# Tuning a helical minibinder against a Halorussus nuclease family protein

The starting design is a 70-residue minibinder with three helices. It lays the second and third against a helix and the neighbouring strands and loops of its target, a bifunctional nuclease family protein from Halorussus.

Target sequence: MNAEIDAVRVAMTDDGPVPVVVLAPDDADEEVLPIFIGFEEAVSIARGMEAEDIGRPLTHDLTLDLVEELGGRVTRVVVSSLEDNTYIADLHIDTPRGDTVVDARPSDSLALAARTNAPIEIETDVFESGRRDREEFDQLQDIREVAELGP

Starting design: QDYLEYFREEFEELAEEFQSEEAAAVAREFIEKLRRIFSDDERDDEEIREQMKLLIEVARAIFEAMRARQ

A model of the two together, with the target as the first chain:
């Protein structure tokens, strides 16, 4: 199913505060796929979504430079499986000589998708396994507000 | 620090296996760009190592796709 990055927020969990990227399916109104990620990955996704001033290059910027220097293009990202509470994403890259797929963390793949506006997909069984009510996340603070306070 | 040397060795190994002068030239130029950027960076070594793994895996996948077409 097709999806969008709805928000990057901070959730309070049993182990303390954890950033979460919220994926919203294009054709569902009230359910989302939350993916819990690290703070720096969450910042990278948020920067990719916005025209924020960047003080230094992030590795995701460098990865896209590499793809482009080799003649490639990121064409889509698929959240393809959930194994032992760990999501796996497929990063699809076209090259002049053929297509390739890289198994990557969802955080890395989504950071690249945010920068390229590549389509984001979620396998239906992955969504059904991990979906939550949007209301659980809509009240959470946006990561950009927490990052501004930063230590 | 040691992560840049590890990355350099991985890229040189990939370029040698592919045996393409164009790919090798791109790889060398990109390595020099990384050295310039990360030589002045004070980020955590462990974080940089994780991010470099993504770069290596992407490079490997593109080289393999280009090689399979020959």
């Amino acid at each position: 199913m097709n999806a969008e990055i709805d928000a990057v927020r901070v959730a309070m969990t049993d182990d303390g505060p954890v950033p979460v990227v919220v994926l919203a399916p294009d054709d569902a109104d009230e359910e989302v796929l939350p993916i819990f990620i690290g703070f720096e990955e969450a910042v990278s996704i948020a920067r990719g979504m916005e025209a924020e001033d960047i003080g230094r290059p992030l590795t995701h910027d460098l990865t896209l430079d590499l793809v482009e220097e080799l003649g490639g293009r990121v064409t889509r990202v698929v959240v393809s499986s959930l194994e032992d509470n760990t999501y796996i994403a497929d990063l699809h890259i076209d090259t002049p000589r053929g297509d390739t797929v890289v198994d990557a963390r969802p955080s890395d793949s989504l950071a690249l998708a945010a920068r390229t506006n590549a389509p984001i997909e979620i396998e239906t069984d992955v969504f059904e396994s991990g979906r939550r009510d949007r209301e659980e996340f809509d009240q959470l603070q946006d990561i950009r507000e927490v990052a501004e306070l930063g230590p | 620090q040691d992560y840049l040397e590890y990355f350099r060795e991985e890229f040189e190994e990939l370029a040698e296996e592919f045996q393409s002068e164009e790919a090798a030239a791109v790889a060398r130029e990109f390595i020099e760009k990384l050295r310039r950027i990360f030589s002045d960076d004070e980020r955590d070594d462990e974080e940089i190592r994780e991010q470099m793994k993504l770069l290596i895996e992407v490079a490997r996948a593109i080289f393999e796709a280009m090689r399979a077409r020959q």

The binder's helix 2 runs along target residues L62, D65, L66, E69 and L70. Helix 3 stretches from the target's E40 and T59, past T63 and V67, to the loop carrying R97. All structures and outcomes here are computed rather than measured, so real binding may differ.

Each trial makes one mutation in the template, the best design so far. The template changes only when a mutant ranks higher.

## 1. F30N

What happens when the binder's F30, in helix 2, becomes a small, polar asparagine?

Result: Predicted binding is essentially unchanged, and F30 stays. The phenylalanine rests against target L62, D65 and L66, whereas asparagine reaches only L66. The binder's I37 loses target P57, but its K33 picks up L62, which may offset the losses.

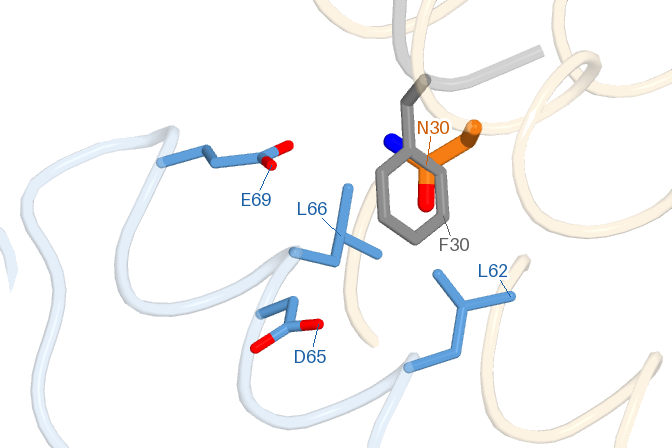
F30N with target L62, D65, L66 and E69, the old side chain in gray, the new one in orange and target residues in blue. Throughout, dashed lines are the polar contacts of just the one model drawn; some don't hold up in repeat predictions, and the text doesn't count them.

## 2. L54F

How does an aromatic ring fare in place of the binder's L54, in helix 3?

Result: L54F ranks higher and becomes the template. Leucine touches target T63 and D108. Phenylalanine keeps both and adds H60, L91, A104 and L112, suggesting that it fills a largely hydrophobic pocket. The binder's E42 also gains a salt bridge to target R56.

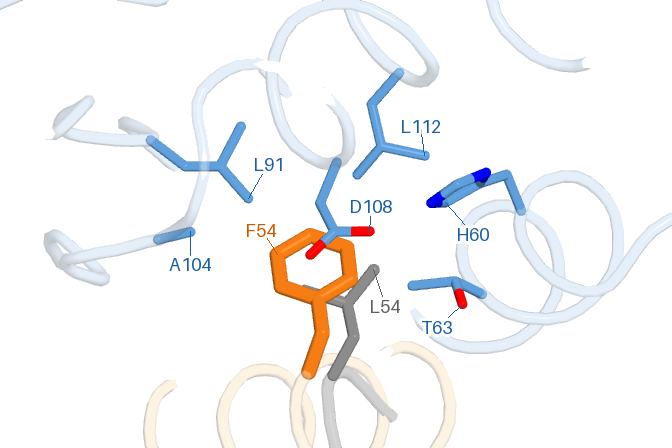
L54F among target H60, T63, L91, A104, D108 and L112.

## 3. F30Y

What does adding a hydroxyl to the binder's F30 do?

Result: The predicted effect is positive, and Y30 is carried forward. The ring still covers target L62, D65 and L66, and the residue now hydrogen-bonds to E69 and the backbone of L66. These bonds may seat the binder more closely, since its V26 and A59 now meet target L66 and its E22 meets L70.

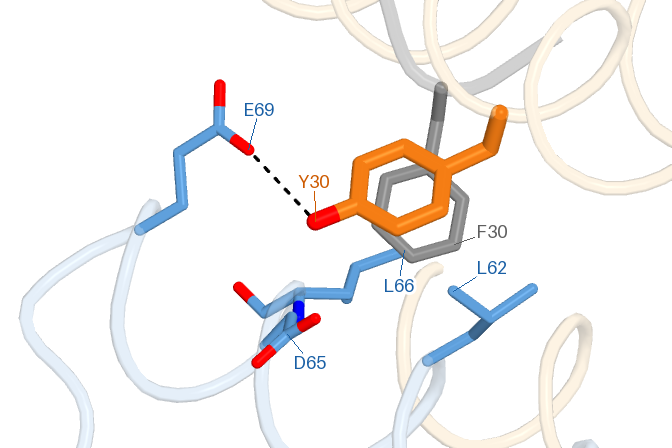
F30Y beside target L62, D65, L66 and E69.

## 4. Q51N

What if the binder's Q51, in helix 3, keeps its amide but is one carbon shorter?

Result: Predicted binding is sharply reduced. Glutamine hydrogen-bonds to target T59 and lies against T59 and H60. Asparagine still touches T59 but loses the bond and H60, apparently for lack of reach. The binder's E22 and V26 also lose their contacts with target L70 and L66.

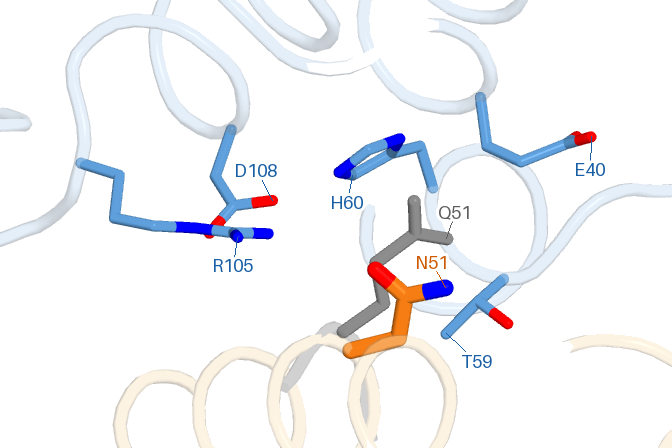
Q51N with target E40, T59, H60, R105 and D108.

## 5. E47T

How does a neutral threonine compare with the binder's E47, early in helix 3?

Result: E47T ranks lower. Glutamate sits near the target's acidic E41 and D108, but also forms a salt bridge with R105. Threonine merely grazes target E40, and the binder's Q51 loses target H60. These losses seem to outweigh any relief from charge repulsion.

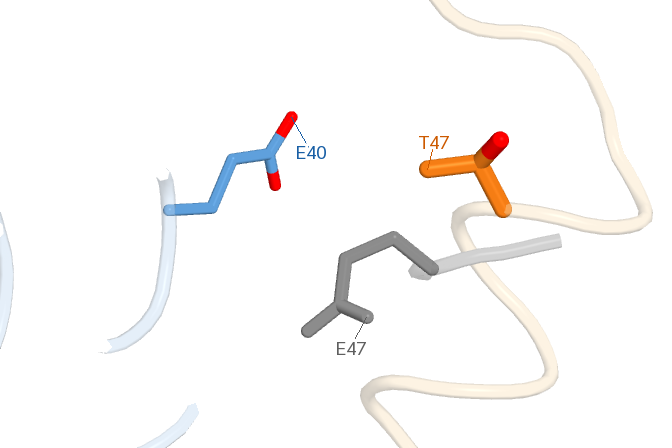
E47T near target E40, with the old binder laid onto the new pose.

## 6. R69Q

Does it matter if the binder's R69, at the end of helix 3, becomes an uncharged glutamine?

Result: The predicted effect is neutral, so the template keeps R69. Both residues lean on target R97 and hydrogen-bond to its backbone, so the positive charge appears dispensable. A new contact between binder E50 and target R105 brings no evident benefit.

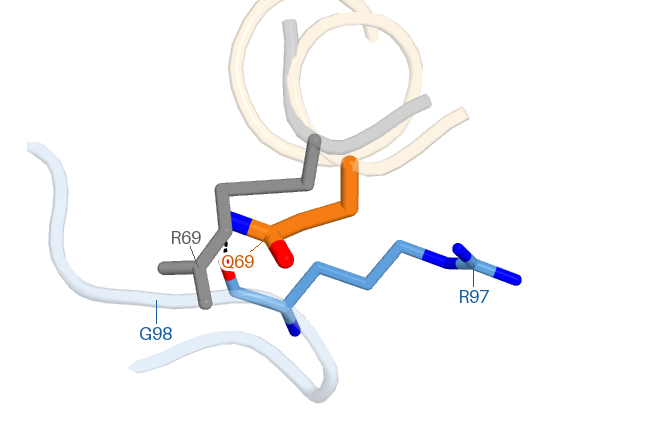
R69Q next to target R97 and G98.

## 7. F54H

What follows when the binder's F54 becomes histidine, a smaller and more polar ring?

Result: The predicted effect is strongly negative. Histidine retains only target D108, giving up H60, T63, L91, A104 and L112. The binder's Y30 also loses its hydrogen bond to target E69. Taken with L54F, this suggests that the pocket rewards both size and hydrophobicity.

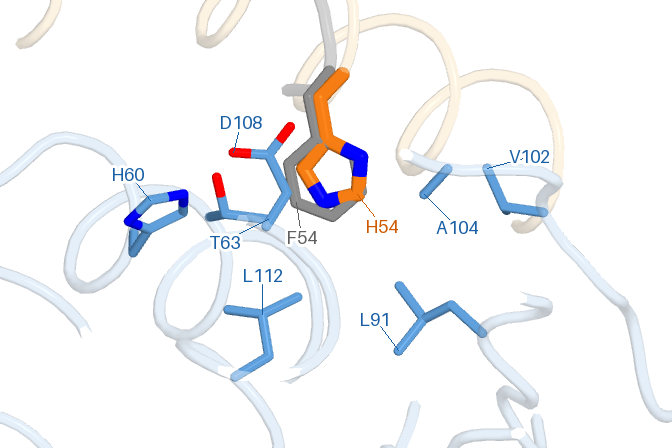
F54H among target H60, T63, L91, V102, A104, D108 and L112.

## 8. Y30H

How does histidine, which can also form hydrogen bonds, do in place of the binder's Y30?

Result: Predicted binding is reduced. Histidine keeps target L62, L66 and the backbone bond to L66, but loses D65 and the bond to E69. The contacts that binder E22, V26 and A59 gain alongside tyrosine disappear too. Tyrosine's longer polar reach probably makes the difference.

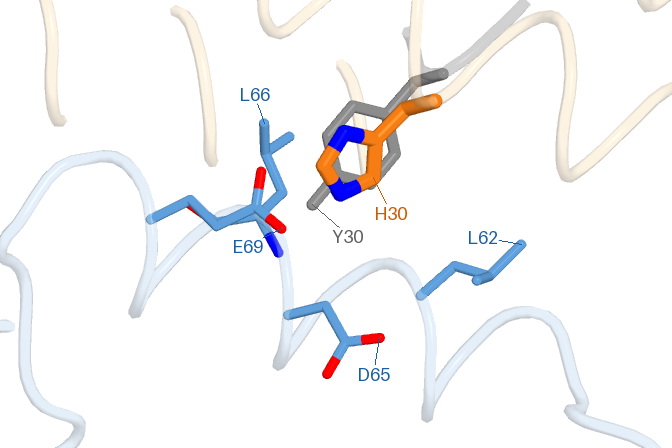
Y30H against target L62, D65, L66 and E69.

## 9. E42Q

What comes of neutralizing E42, in the loop between the binder's helices 2 and 3?

Result: E42Q ranks about level with the template and is not adopted. Neither residue holds a lasting contact with the target. The salt bridge to target R56 from trial 2 is already absent in this template, so there is probably little to lose.

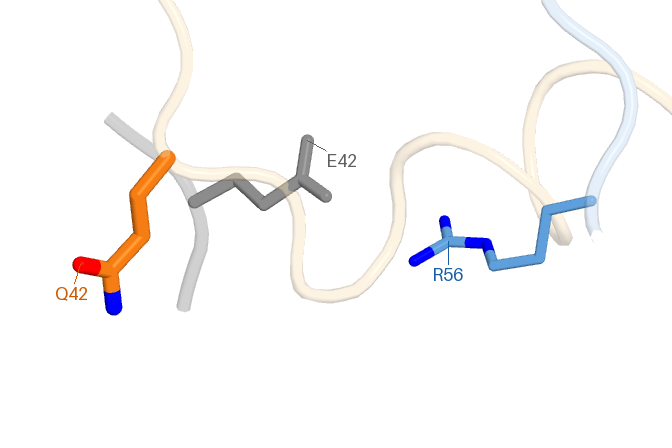
E42Q shown with target R56.

## 10. Q51E

What if the binder's Q51 keeps its length but takes on a negative charge?

Result: This mutant ranks lower. Glutamate preserves the hydrogen bond to target T59 but leaves H60, and the binder's E47 loses its salt bridge to target R105. Extra charge may be unwelcome near the target's E40 and D108, while the surviving bond could explain why the drop is smaller than with asparagine.

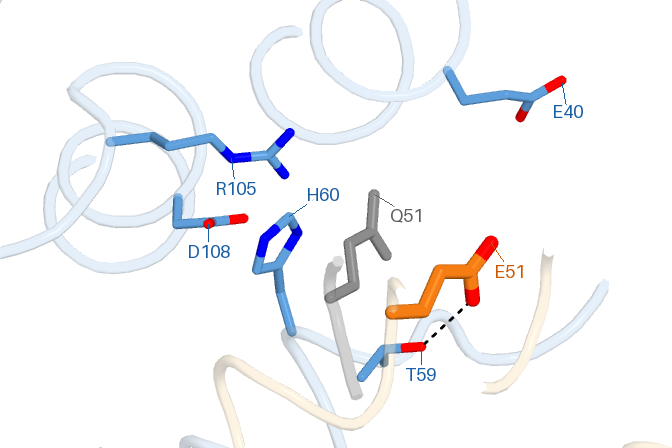
Q51E with target E40, T59, H60, R105 and D108.

## 11. M66F

What is the effect of swapping the binder's flexible M66, late in helix 3, for phenylalanine?

Result: Predicted binding is improved, and F66 joins the template. Methionine contacts only target R97, including through a backbone hydrogen bond. Phenylalanine gives up that bond but spans target L70, T95 and R97. The broader nonpolar contact likely more than repays the loss.

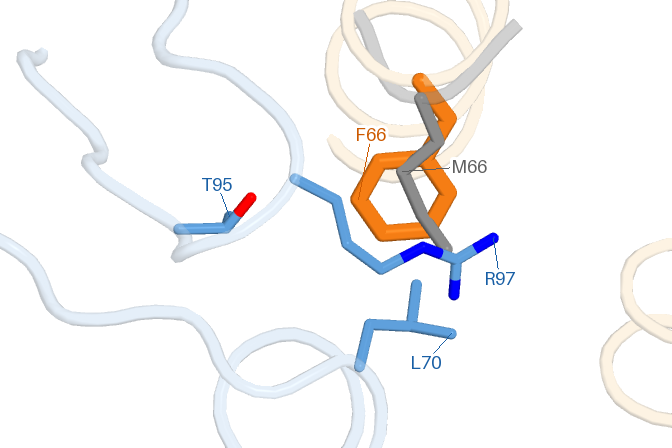
M66F beside target L70, T95 and R97.

## 12. E57S

How does the design respond when the binder's E57, midway along helix 3, shrinks to serine?

Result: Predicted binding is about the same, and E57 remains. Glutamate only brushes target D103, and serine only brushes V102. The position appears to lie on the rim of the interface, where neither side chain contributes much.

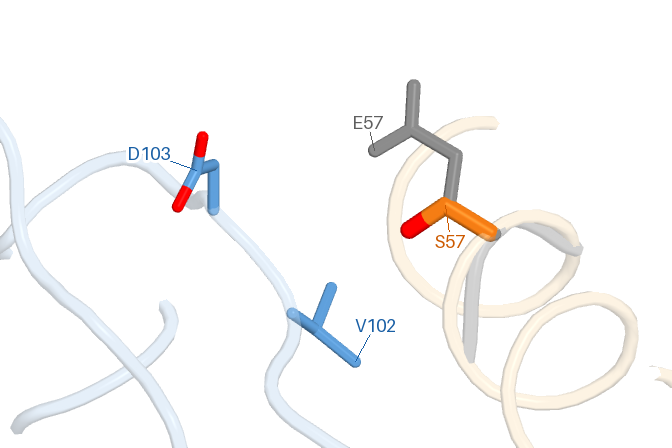
E57S near target V102 and D103.

## 13. I37H

What does histidine do in place of the binder's I37, late in helix 2?

Result: The predicted effect is negative. Isoleucine touches just target L62, while histidine adds contacts and backbone-mediated hydrogen bonds with R56 and P57, and binder E42 regains its salt bridge to R56. However, the binder's Y30, K33 and L34 all come away from target L62, and its D45 approaches the like-charged target E40. The new polar contacts seem a poor trade for burying L62.

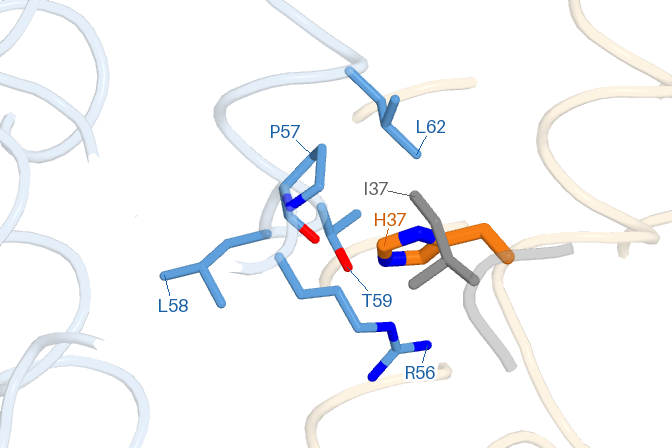
I37H with target R56, P57, L58, T59 and L62.

## 14. Q70Y

What happens with a tyrosine replacing Q70 at the binder's C-terminus?

Result: Q70Y ranks lower. Glutamine makes glancing contact with target R97, and tyrosine finds no consistent partner. So small a change in contacts does not explain the drop.

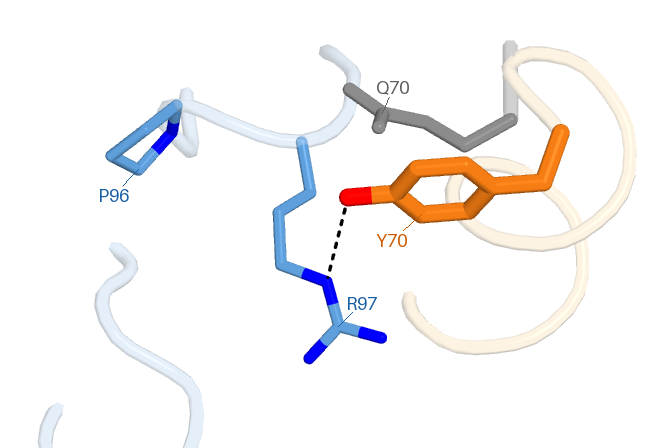
Q70Y shown with target P96 and R97.

## 15. L55V

How does valine, also hydrophobic, compare with the binder's L55 in helix 3?

Result: Predicted binding is greatly reduced. Leucine nestles against target L62 and T63, whereas valine scarcely reaches T59, T63 and L66. The binder's Q51 also loses target H60. The shorter side chain probably leaves a gap, and its branching near the backbone is generally less suited to a helix.

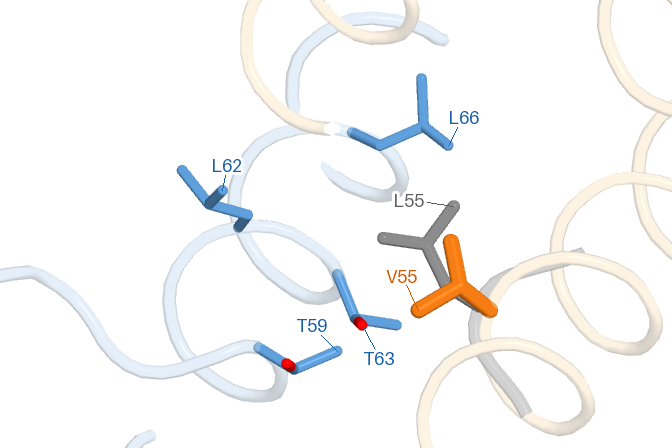
L55V facing target T59, L62, T63 and L66.

## 16. F66Y

What does adding a hydroxyl to the binder's F66 do?

Result: F66Y ranks far lower. Tyrosine keeps target T95 and R97, but exchanges packing against L70 for a hydrogen bond to its backbone. Despite some gains along helix 3, the binder's E22 loses target L70 and its salt bridge to R97, and its V26 loses L66. Making room for the hydroxyl may shift the binder at the expense of helix 2.

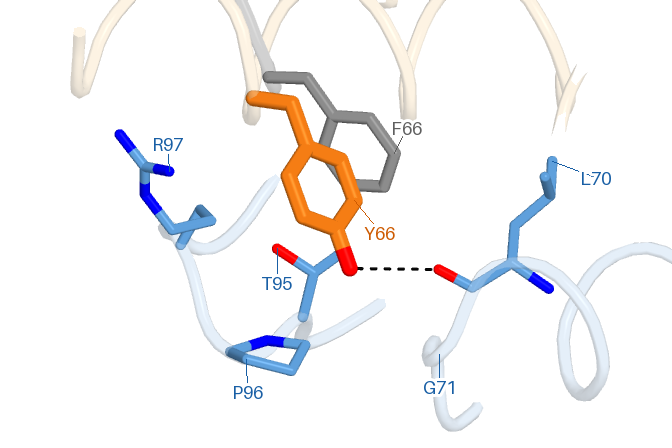
F66Y with target L70, G71, T95, P96 and R97.

## 17. I62W

What if the binder's I62, in helix 3, grows into a tryptophan?

Result: The predicted effect is strongly negative. Isoleucine fits among target V67, L70 and I93. With tryptophan, the binder cannot be placed reliably on the target, so its contacts are unknown. A plausible reading is that the double ring is too large for this site.

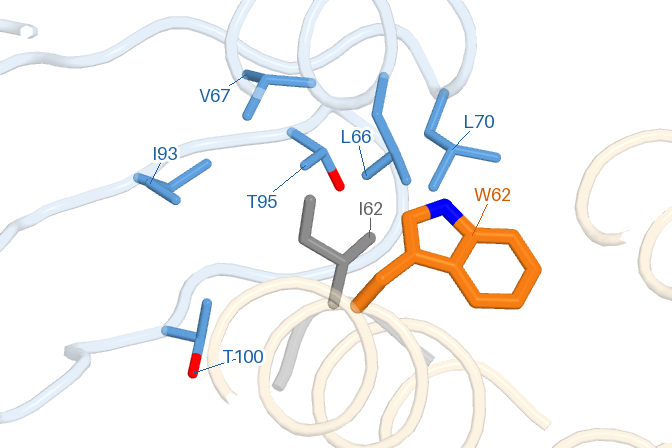
I62W laid onto the earlier design's pose, with target L66, V67, L70, I93, T95 and T100.

## The final design and what the target favors

The best design carries L54F, F30Y and M66F. It ranks far higher than the start, and its interface is predicted with confidence.

Final sequence: QDYLEYFREEFEELAEEFQSEEAAAVAREYIEKLRRIFSDDERDDEEIREQMKFLIEVARAIFEAFRARQ

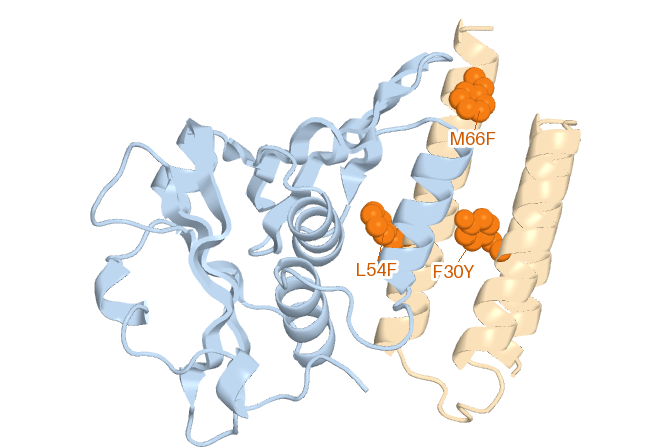
The final complex, with the target pale blue, the binder pale orange and the mutated side chains Y30, F54 and F66 as orange spheres.

The predictions favor a binder that covers the target's helix from T59 to L70 with well-fitted hydrophobic side chains. On binder helix 3, that means phenylalanine at 54 for the pocket by target L91, A104 and L112, leucine at 55, isoleucine at 62, and phenylalanine at 66 against target L70, T95 and R97. On helix 2, isoleucine at 37 goes with good coverage of target L62.

The favored polar residues are those that reach a partner: tyrosine at 30 for target E69 and the L66 backbone, neutral glutamine at 51 for T59, and glutamate at 47 for R105. Binder positions 42, 57 and 69 tolerate the uncharged replacements tried.

The predictions argue against shortening binder residues 47, 51 or 55, adding negative charge at 51, placing polar rings at 37, 54 or 66, and using histidine at 30, tryptophan at 62 or tyrosine at 70. They favor a new hydrogen bond where the existing packing survives, as at 30, and disfavor it where packing is displaced, as at 37 and 66.